Side-chain replacements in a minibinder against the NrdR ATP-cone domain

The starting design was a helical minibinder of 94 residues, set against a largely helical surface of the ATP-cone domain of the transcriptional repressor NrdR from Akkermansia muciniphila. All structures and outcomes here were computed, and none was tested by experiment.

Target sequence: LRVVKRDNLREALNREKILRGLVKACEKRPVSMDRLDRAVEEIISELHRDHLREVPSSEIGKKVIEKLYAIDPVAYIRYVSVYRQFSNVEE

Starting binder sequence: GPYAGAEFFKGDKGYSPEFRAQLVAQLLRTMFPVIKAVARRDGDEEILAEVLEYERQFRRASRDLSGRELFRFNLRLAAKALALFDEVDPRVNQ

Here is the predicted structure of the unmutated complex.
């Protein structure tokens, strides 16, 4: 399964990249590594079920956001706010 | 870096303005309780007053606006609420 980035470049789906994003969002939060490992496994399983050969990077981000929303509200906010562009975003 | 988090709210080009407004509303509804809890715990009356005002604006806009207008309003409000979140986030685990 390949990840299609915004610039149309492809990279392999990287479990560790997903996990690092979850771990960073959950820094100093009461969320176990076991829960984050399960979340990564769930995300990867859903991506393979929903896509044949390629997945947009935005879909991976969507899956991460959905998991964090269920896991920890602070982690969810941190992850979504990484691009502090809300005040400067064109629609 | 994490996969495309901020693009979640810009959405797929197929997302309606109503759906986008609700995505930003979900963020706002998550931020307000977190900010209020820290402000109340710490006795930070200024932050508490600000977040309560943003919450009032959120409720009024959700009642009175729709579509693109609501999306734009929620987006601007989220930027303000995130500024407050940035002030409280370091204190969340104290």
């Amino acid at each position: 399964l390949r990840v299609v980035k915004r610039d149309n470049l492809r990279e392999a789906l990287n479990r560790e990249k997903i996990l690092r994003g979850l771990v960073k969002a959950c820094e100093k939060r009461p969320v176990s590594m076991d829960r984050l490992d399960r979340a990564v496994e769930e995300i990867i399983s859903e991506l393979h079920r929903d896509h044949l050969r390629e997945v947009p990077s935005s879909e991976i981000g969507k899956k991460v956001i959905e998991k964090l929303y269920a896991i920890d509200p602070v982690a969810y906010i941190r992850y979504v706010s990484v691009y502090r562009q809300f005040s400067n975003v064109e629609e | 870096g994490p996969y495309a988090g901020a693009e979640f709210f810009k959405g797929d080009k197929g997302y309606s303005p109503e759906f986008r407004a609700q995505l930003v509303a979900q963020l706002l509804r998550t931020m307000f309780p977190v900010i209020k809890a820290v402000a109340r715990r710490d006795g930070d009356e200024e932050i508490l007053a600000e977040v309560l005002e943003y919450e009032r604006q959120f409720r009024r806009a959700s009642r009175d606006l729709s579509g693109r207008e609501l999306f734009r309003f929620n987006l601007r409000l989220a930027a303000k609420a995130l500024a407050l979140f940035d002030e409280v986030d370091p204190r969340v685990n104290q």

The binder's second helix laid Leu27, Thr30, Met31 and Val34 along the target helix bearing Tyr76, Ile77 and Val80. Its fourth helix added Leu82 and Phe85, while Asp86 and Asp89 formed salt bridges with target Arg84 and Arg78. Near the binder's amino terminus, Tyr3 rested among target Val3, Lys17, Ile18 and Ile60. Each trial altered the parent sequence, meaning the best design up to that point.

Trial 1, L23F/D86P, was predicted to be strongly deleterious. Binder Leu23 had only grazed target Tyr76, whereas Asp86 had paired with target Arg84. The variant could not be placed reliably. Proline removes the charge and tends to disrupt helices, a plausible cause, although the bulkier phenylalanine may have contributed.

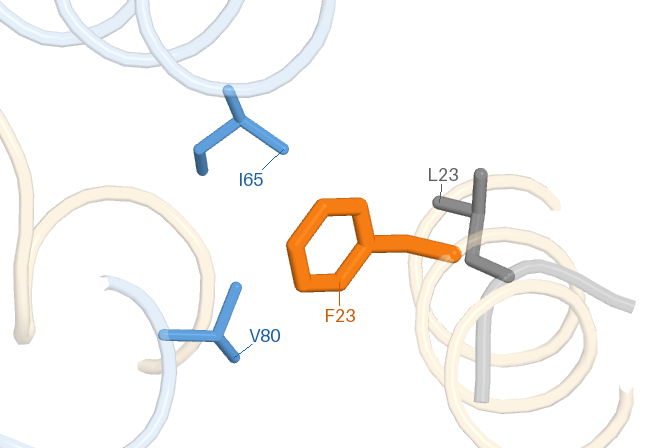
L23F beside target Ile65 and Val80, with the old side chain gray, the new one orange and target residues blue. These views use one predicted model apiece and draw its polar contacts as dashes; the text goes by what most predictions agree on, which may be fewer bonds.

Trial 2, P2G/G5P/F19W, gave a better predicted binder. Binder position 2 gave up packing on target Tyr79 and a backbone hydrogen bond to Tyr83, but the new Pro5 met target Tyr79 and Val82. Binder Trp19 reached target Lys62 and Ile65, where the smaller phenylalanine had made no lasting contact. The new packing may have helped, though no replacement was tested alone. This became the parent sequence.

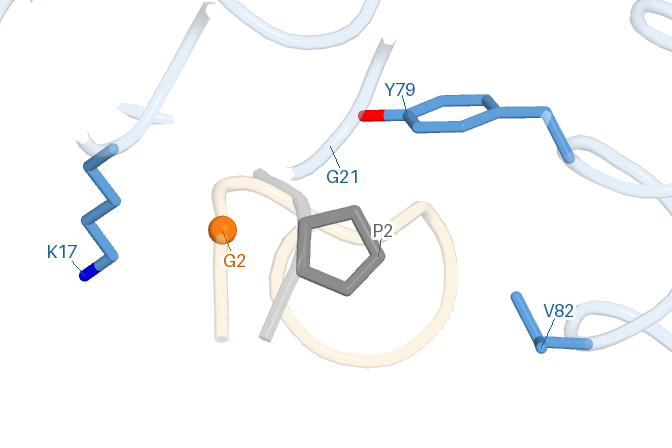
P2G with target Lys17, Gly21, Tyr79 and Val82.

In trial 3, K10Y/R76M was disfavored by the calculation. Binder position 10 traded a backbone hydrogen bond to target Arg6 for packing on Gln85, and binder Tyr15 lost target Ser58 and Lys62. Position 76 had no stable partner before or after, so rearrangement of the binder loop seemed the likelier cause.

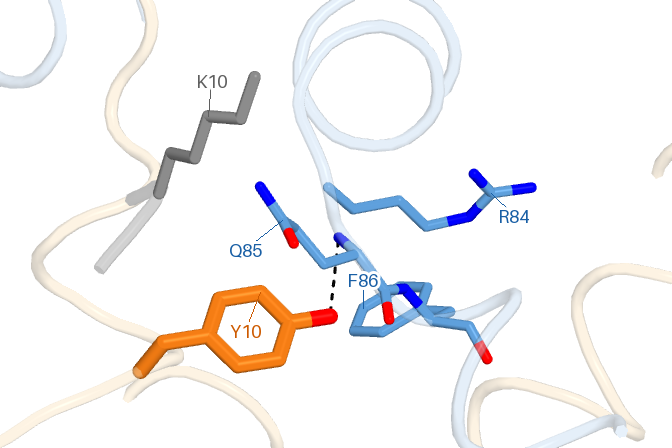
K10Y near target Arg84, Gln85 and Phe86, with the old binder superimposed on the new pose.

Trial 4, P5V/F9Q, was predicted to be neutral. Binder Val5 kept target Val82 and gained a backbone hydrogen bond to Tyr83, perhaps offsetting the packing on that ring lost when binder Phe9 became glutamine. The parent sequence was retained.

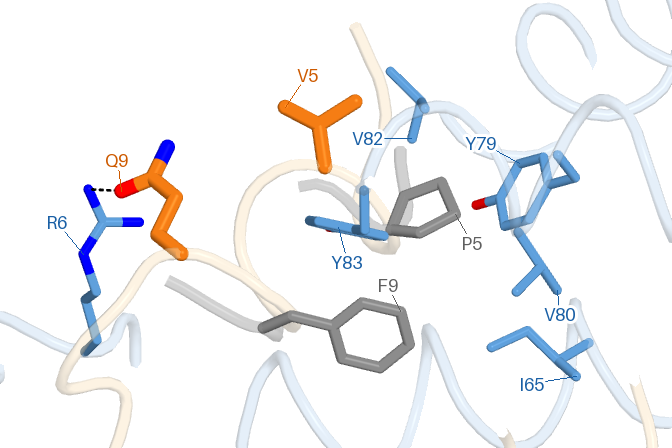
P5V/F9Q with target Tyr79, Val80, Val82 and Tyr83.

Trial 5, T30E/F85I, produced a much poorer predicted binder, with no dependable placement. Binder Thr30 had contacted target Pro73, Tyr76 and Ile77, and binder Phe85 had covered target Val74, Ile77 and Arg78. Either a charge on this mostly nonpolar patch or the loss of the ring could have been responsible.

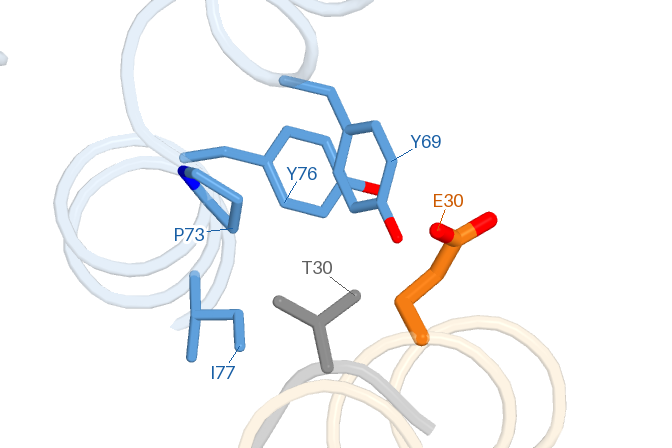
T30E among target Tyr69, Pro73, Tyr76 and Ile77.

In trial 6, L27V/L82F/V92R was strongly disfavored, and the binding arrangement became uncertain. Binder Leu27 and Leu82 had both leaned on target Phe86, and binder Val92 on target Val74. Shortening one leucine, enlarging the other and introducing a charge could each have spoiled the nonpolar fit.

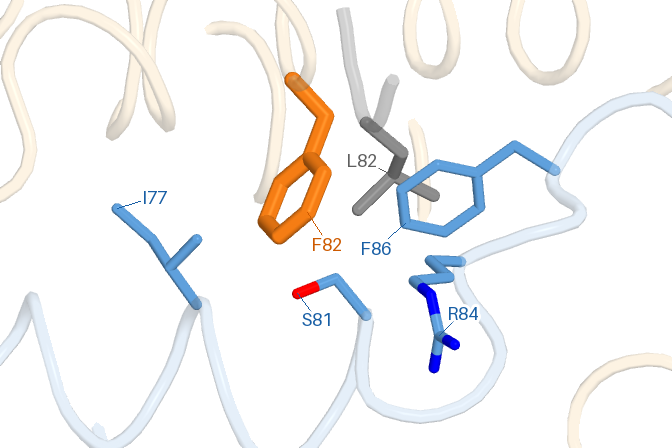
L82F with target Ile77, Ser81, Arg84 and Phe86.

Trial 7, R72L/F85D, was predicted to be strongly deleterious and yielded no trustworthy complex. Binder Arg72 had merely brushed target Glu90. Suspicion therefore fell mainly on binder Asp85, a carboxylate that would be costly to bury against target Val74 and Ile77, even with Arg78 nearby.

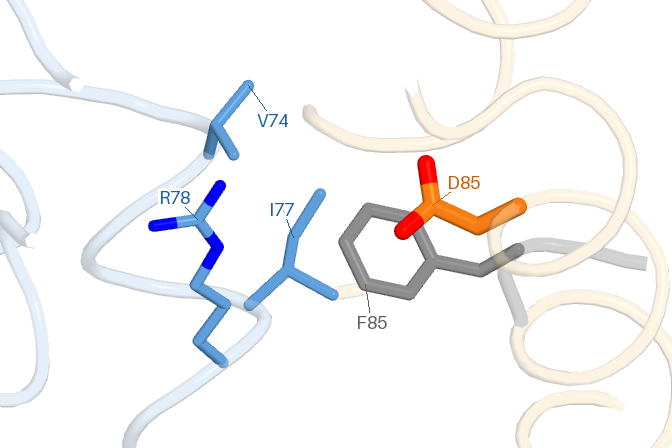
F85D by target Val74, Ile77 and Arg78, with the variant superimposed on the earlier pose.

Trial 8, K13S/R76T, left the prediction essentially unchanged and was not adopted. Like the lysine, binder Ser13 only skimmed target Arg6 and Ser58, and position 76 still made no persistent contact.

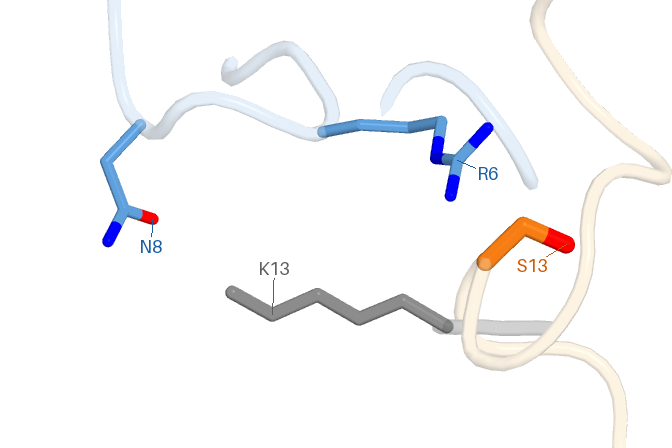
K13S near target Arg6 and Asn8.

Trial 9, P5A/Q26H, gave a poorer predicted binder. Binder His26 preserved glutamine's packing on target Tyr69 and Tyr76 and its hydrogen bond to Tyr76. Binder Ala5 scarcely reached target Tyr79 and Val82, where proline had rested. That loss was the visible difference, but it did not establish the cause.

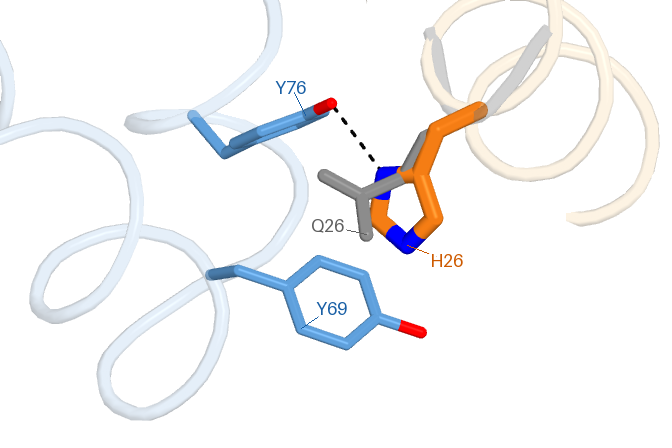
Q26H beside target Tyr69 and Tyr76.

In trial 10, W19E/V92L was predicted to be neutral and was not kept. Binder Glu19 abandoned target Lys62 and Ile65, while Leu92 maintained the contact with target Val74. New packing of binder Ala4 and Pro5 on target Tyr83 may have compensated, and the tryptophan appeared dispensable.

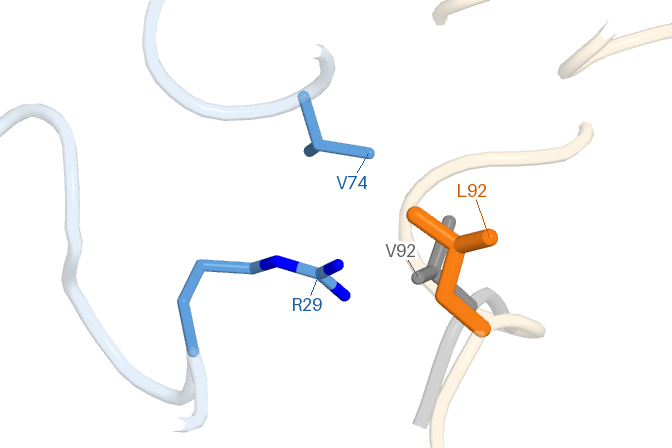
V92L with target Arg29 and Val74.

Trial 11, G11A/Q26R, was predicted to be beneficial. Binder Ala11 touched target Glu91, which glycine had not. Binder Arg26 retained the interactions with target Tyr69 and Tyr76 and added a salt bridge to Glu66, as suits a long side chain with a positive tip. Elsewhere, binder Arg68 paired with target Glu90. The gain could not be assigned to either replacement, and both entered the parent sequence.

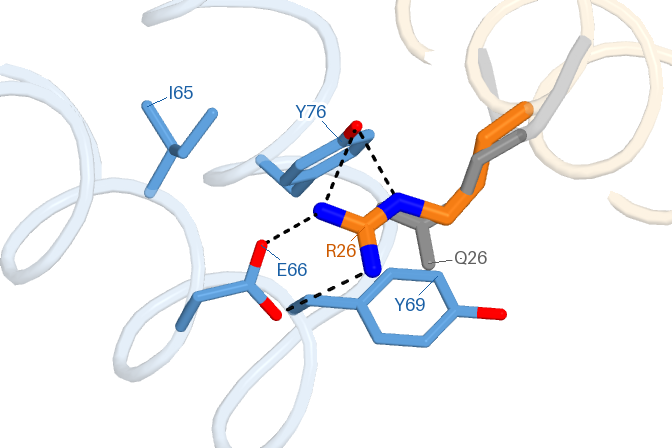
Q26R with target Ile65, Glu66, Tyr69 and Tyr76.

Trial 12, R26H/N93D, was neither favored nor disfavored, so the parent sequence stood. Binder His26 held both target tyrosines but lost the bridge to Glu66. Binder Asp93 exchanged hydrogen bonds to target Lys28 and Arg29 for a salt bridge with Arg29, possibly an even trade.

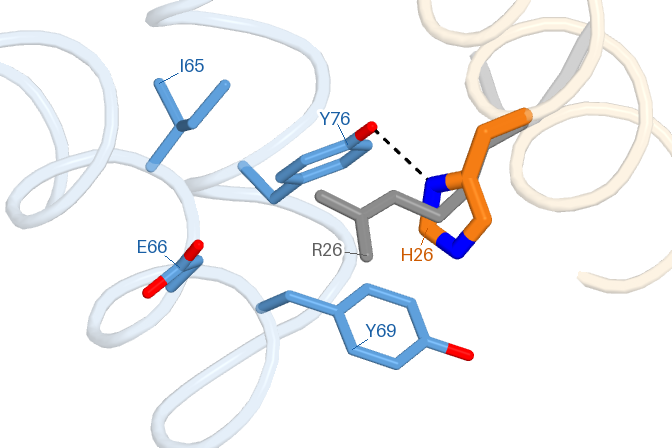
R26H with target Ile65, Glu66, Tyr69 and Tyr76.

Trial 13, Y3I/R72E/F85V, gave a much poorer predicted binder. Binder Ile3 kept target Ile60 and Tyr79 but lost Asn14, Lys17 and Ile18. Charge reversal at binder position 72 removed a salt bridge that the current parent made with target Glu90. Binder Val85 hardly reached target Ile77 and lost Val74 and Arg78. Any of these losses could have mattered.

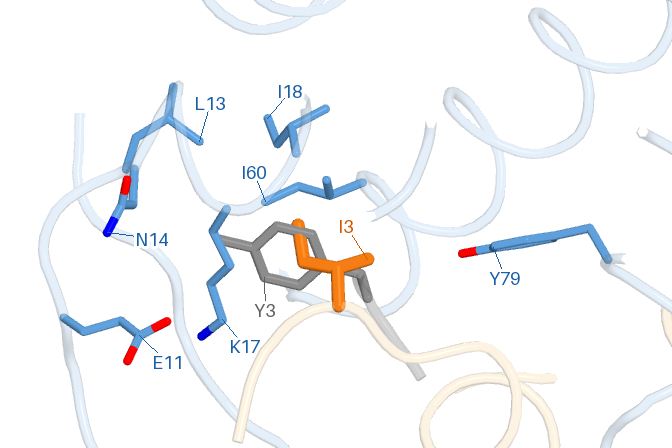
Y3I among target Asn14, Lys17, Ile18, Ile60 and Tyr79.

In trial 14, R20G/R72K was disfavored by the calculation. Binder Arg20 had hydrogen-bonded to the backbone of target Val89, and glycine made no such contact. Binder Lys72 did not hold target Glu90 despite conserving the charge, and binder Arg68 lost its bridge too. A looser grip on the target's terminal loop was a reasonable explanation.

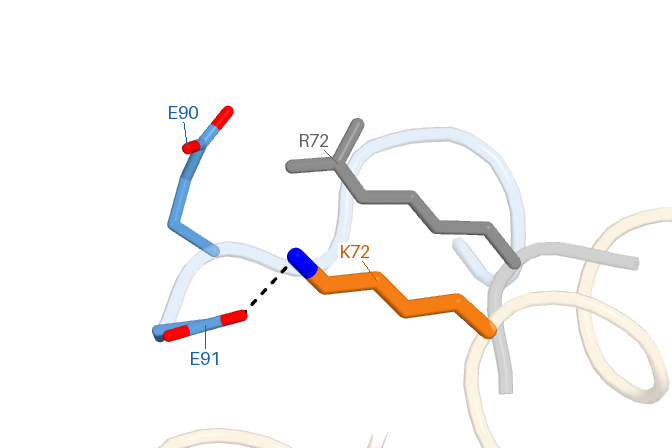
R72K near target Glu90 and Glu91.

Trial 15, K13R/F85M, was predicted to be neutral and was not carried forward. Binder Arg13 gained packing on target Arg6 but brought like charges together. Binder Met85 kept target Ile77 while losing Val74 and Arg78, suggesting that a long, flexible nonpolar chain could stand in for the ring.

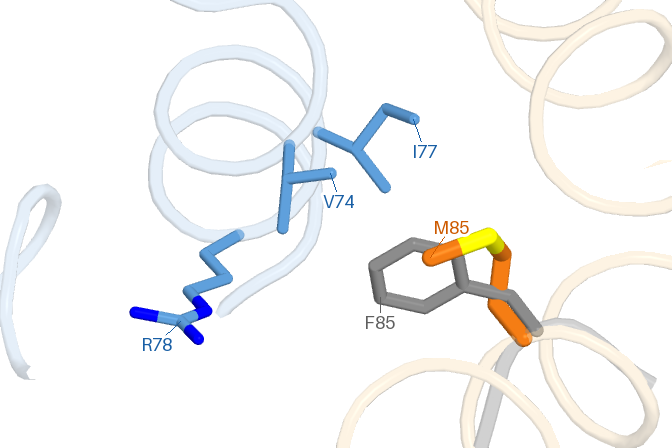
F85M with target Val74, Ile77 and Arg78.

Trial 16, K10R/R26Q/R59E, gave an equivalent predicted binder and did not displace the parent. Binder position 10 lost only glancing contacts, and position 59 remained outside the interface. Binder Gln26 kept the target tyrosines without bridging to Glu66, and binder Arg68 released target Glu90, so neither salt bridge seemed essential.

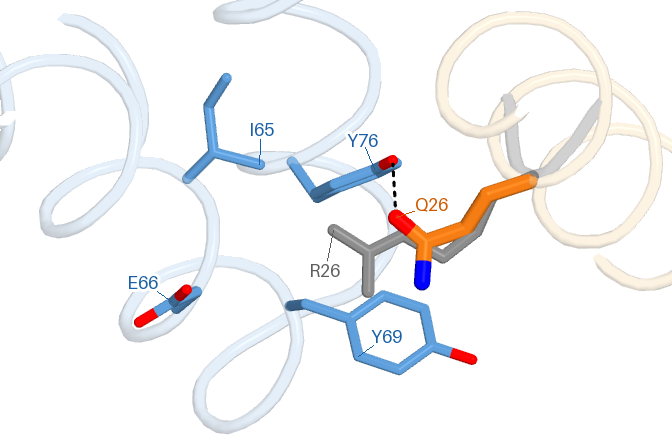
R26Q with target Ile65, Glu66, Tyr69 and Tyr76.

In trial 17, P5G/K13S/R26Q was predicted to be neutral. Binder Gly5 surrendered proline's packing on target Tyr79, Val80, Val82 and Tyr83. Binder Gln26 again lost target Glu66, and Ser13 stayed peripheral. The contacts did not explain why these losses were tolerated.

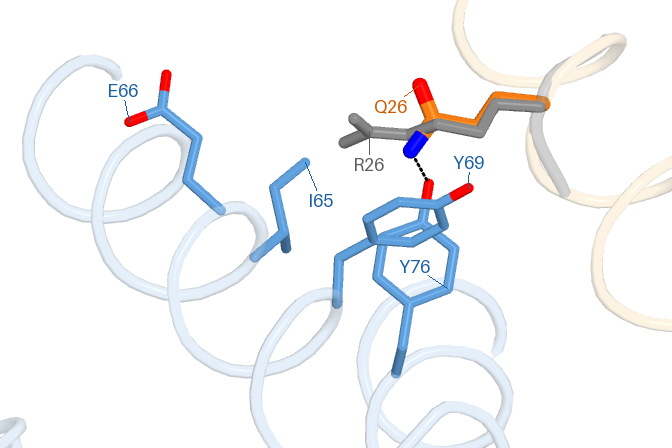
R26Q beside target Ile65, Glu66, Tyr69 and Tyr76.

The best design was therefore that of trial 11, which carried P2G/G5P/G11A/F19W/Q26R and was a far better predicted binder than the starting design.

Final binder sequence: GGYAPAEFFKADKGYSPEWRAQLVARLLRTMFPVIKAVARRDGDEEILAEVLEYERQFRRASRDLSGRELFRFNLRLAAKALALFDEVDPRVNQ

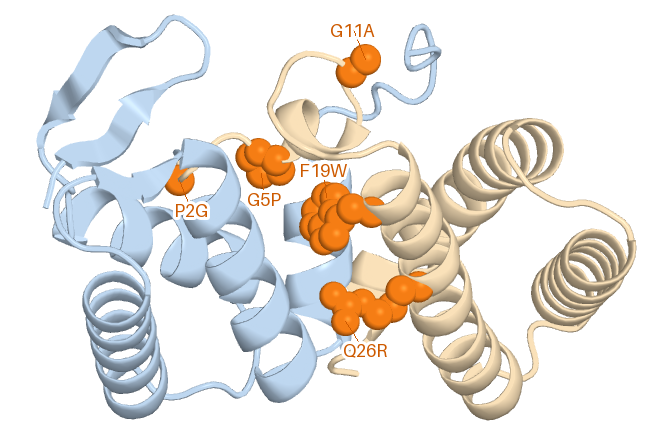
The final complex, with the target pale blue, the binder pale orange and side chains differing from the start as orange spheres.

Overall, the predictions favored close, uncharged packing over target Val74, Ile77, Val80 and Phe86, supplied by binder Leu27, Thr30, Met31, Val34, Leu82 and Phe85, with methionine tolerated at 85. Around this core they favored keeping binder Tyr3 against target Lys17 and Ile18, Asp86 opposite target Arg84, and Arg20 and Arg72 reaching target Val89 and Glu90. Binder position 26 suited a side chain able both to pack and to hydrogen-bond at target Tyr76, while positions 5, 13 and 19 allowed some variety.

The disfavored variants suggested avoiding charges on the nonpolar patch, short or branched residues at binder position 85, resized core leucines, proline within the fourth helix, and loss of the binder's Tyr3, Arg20 or Arg72. Because every trial combined replacements, each of these preferences remained an inference.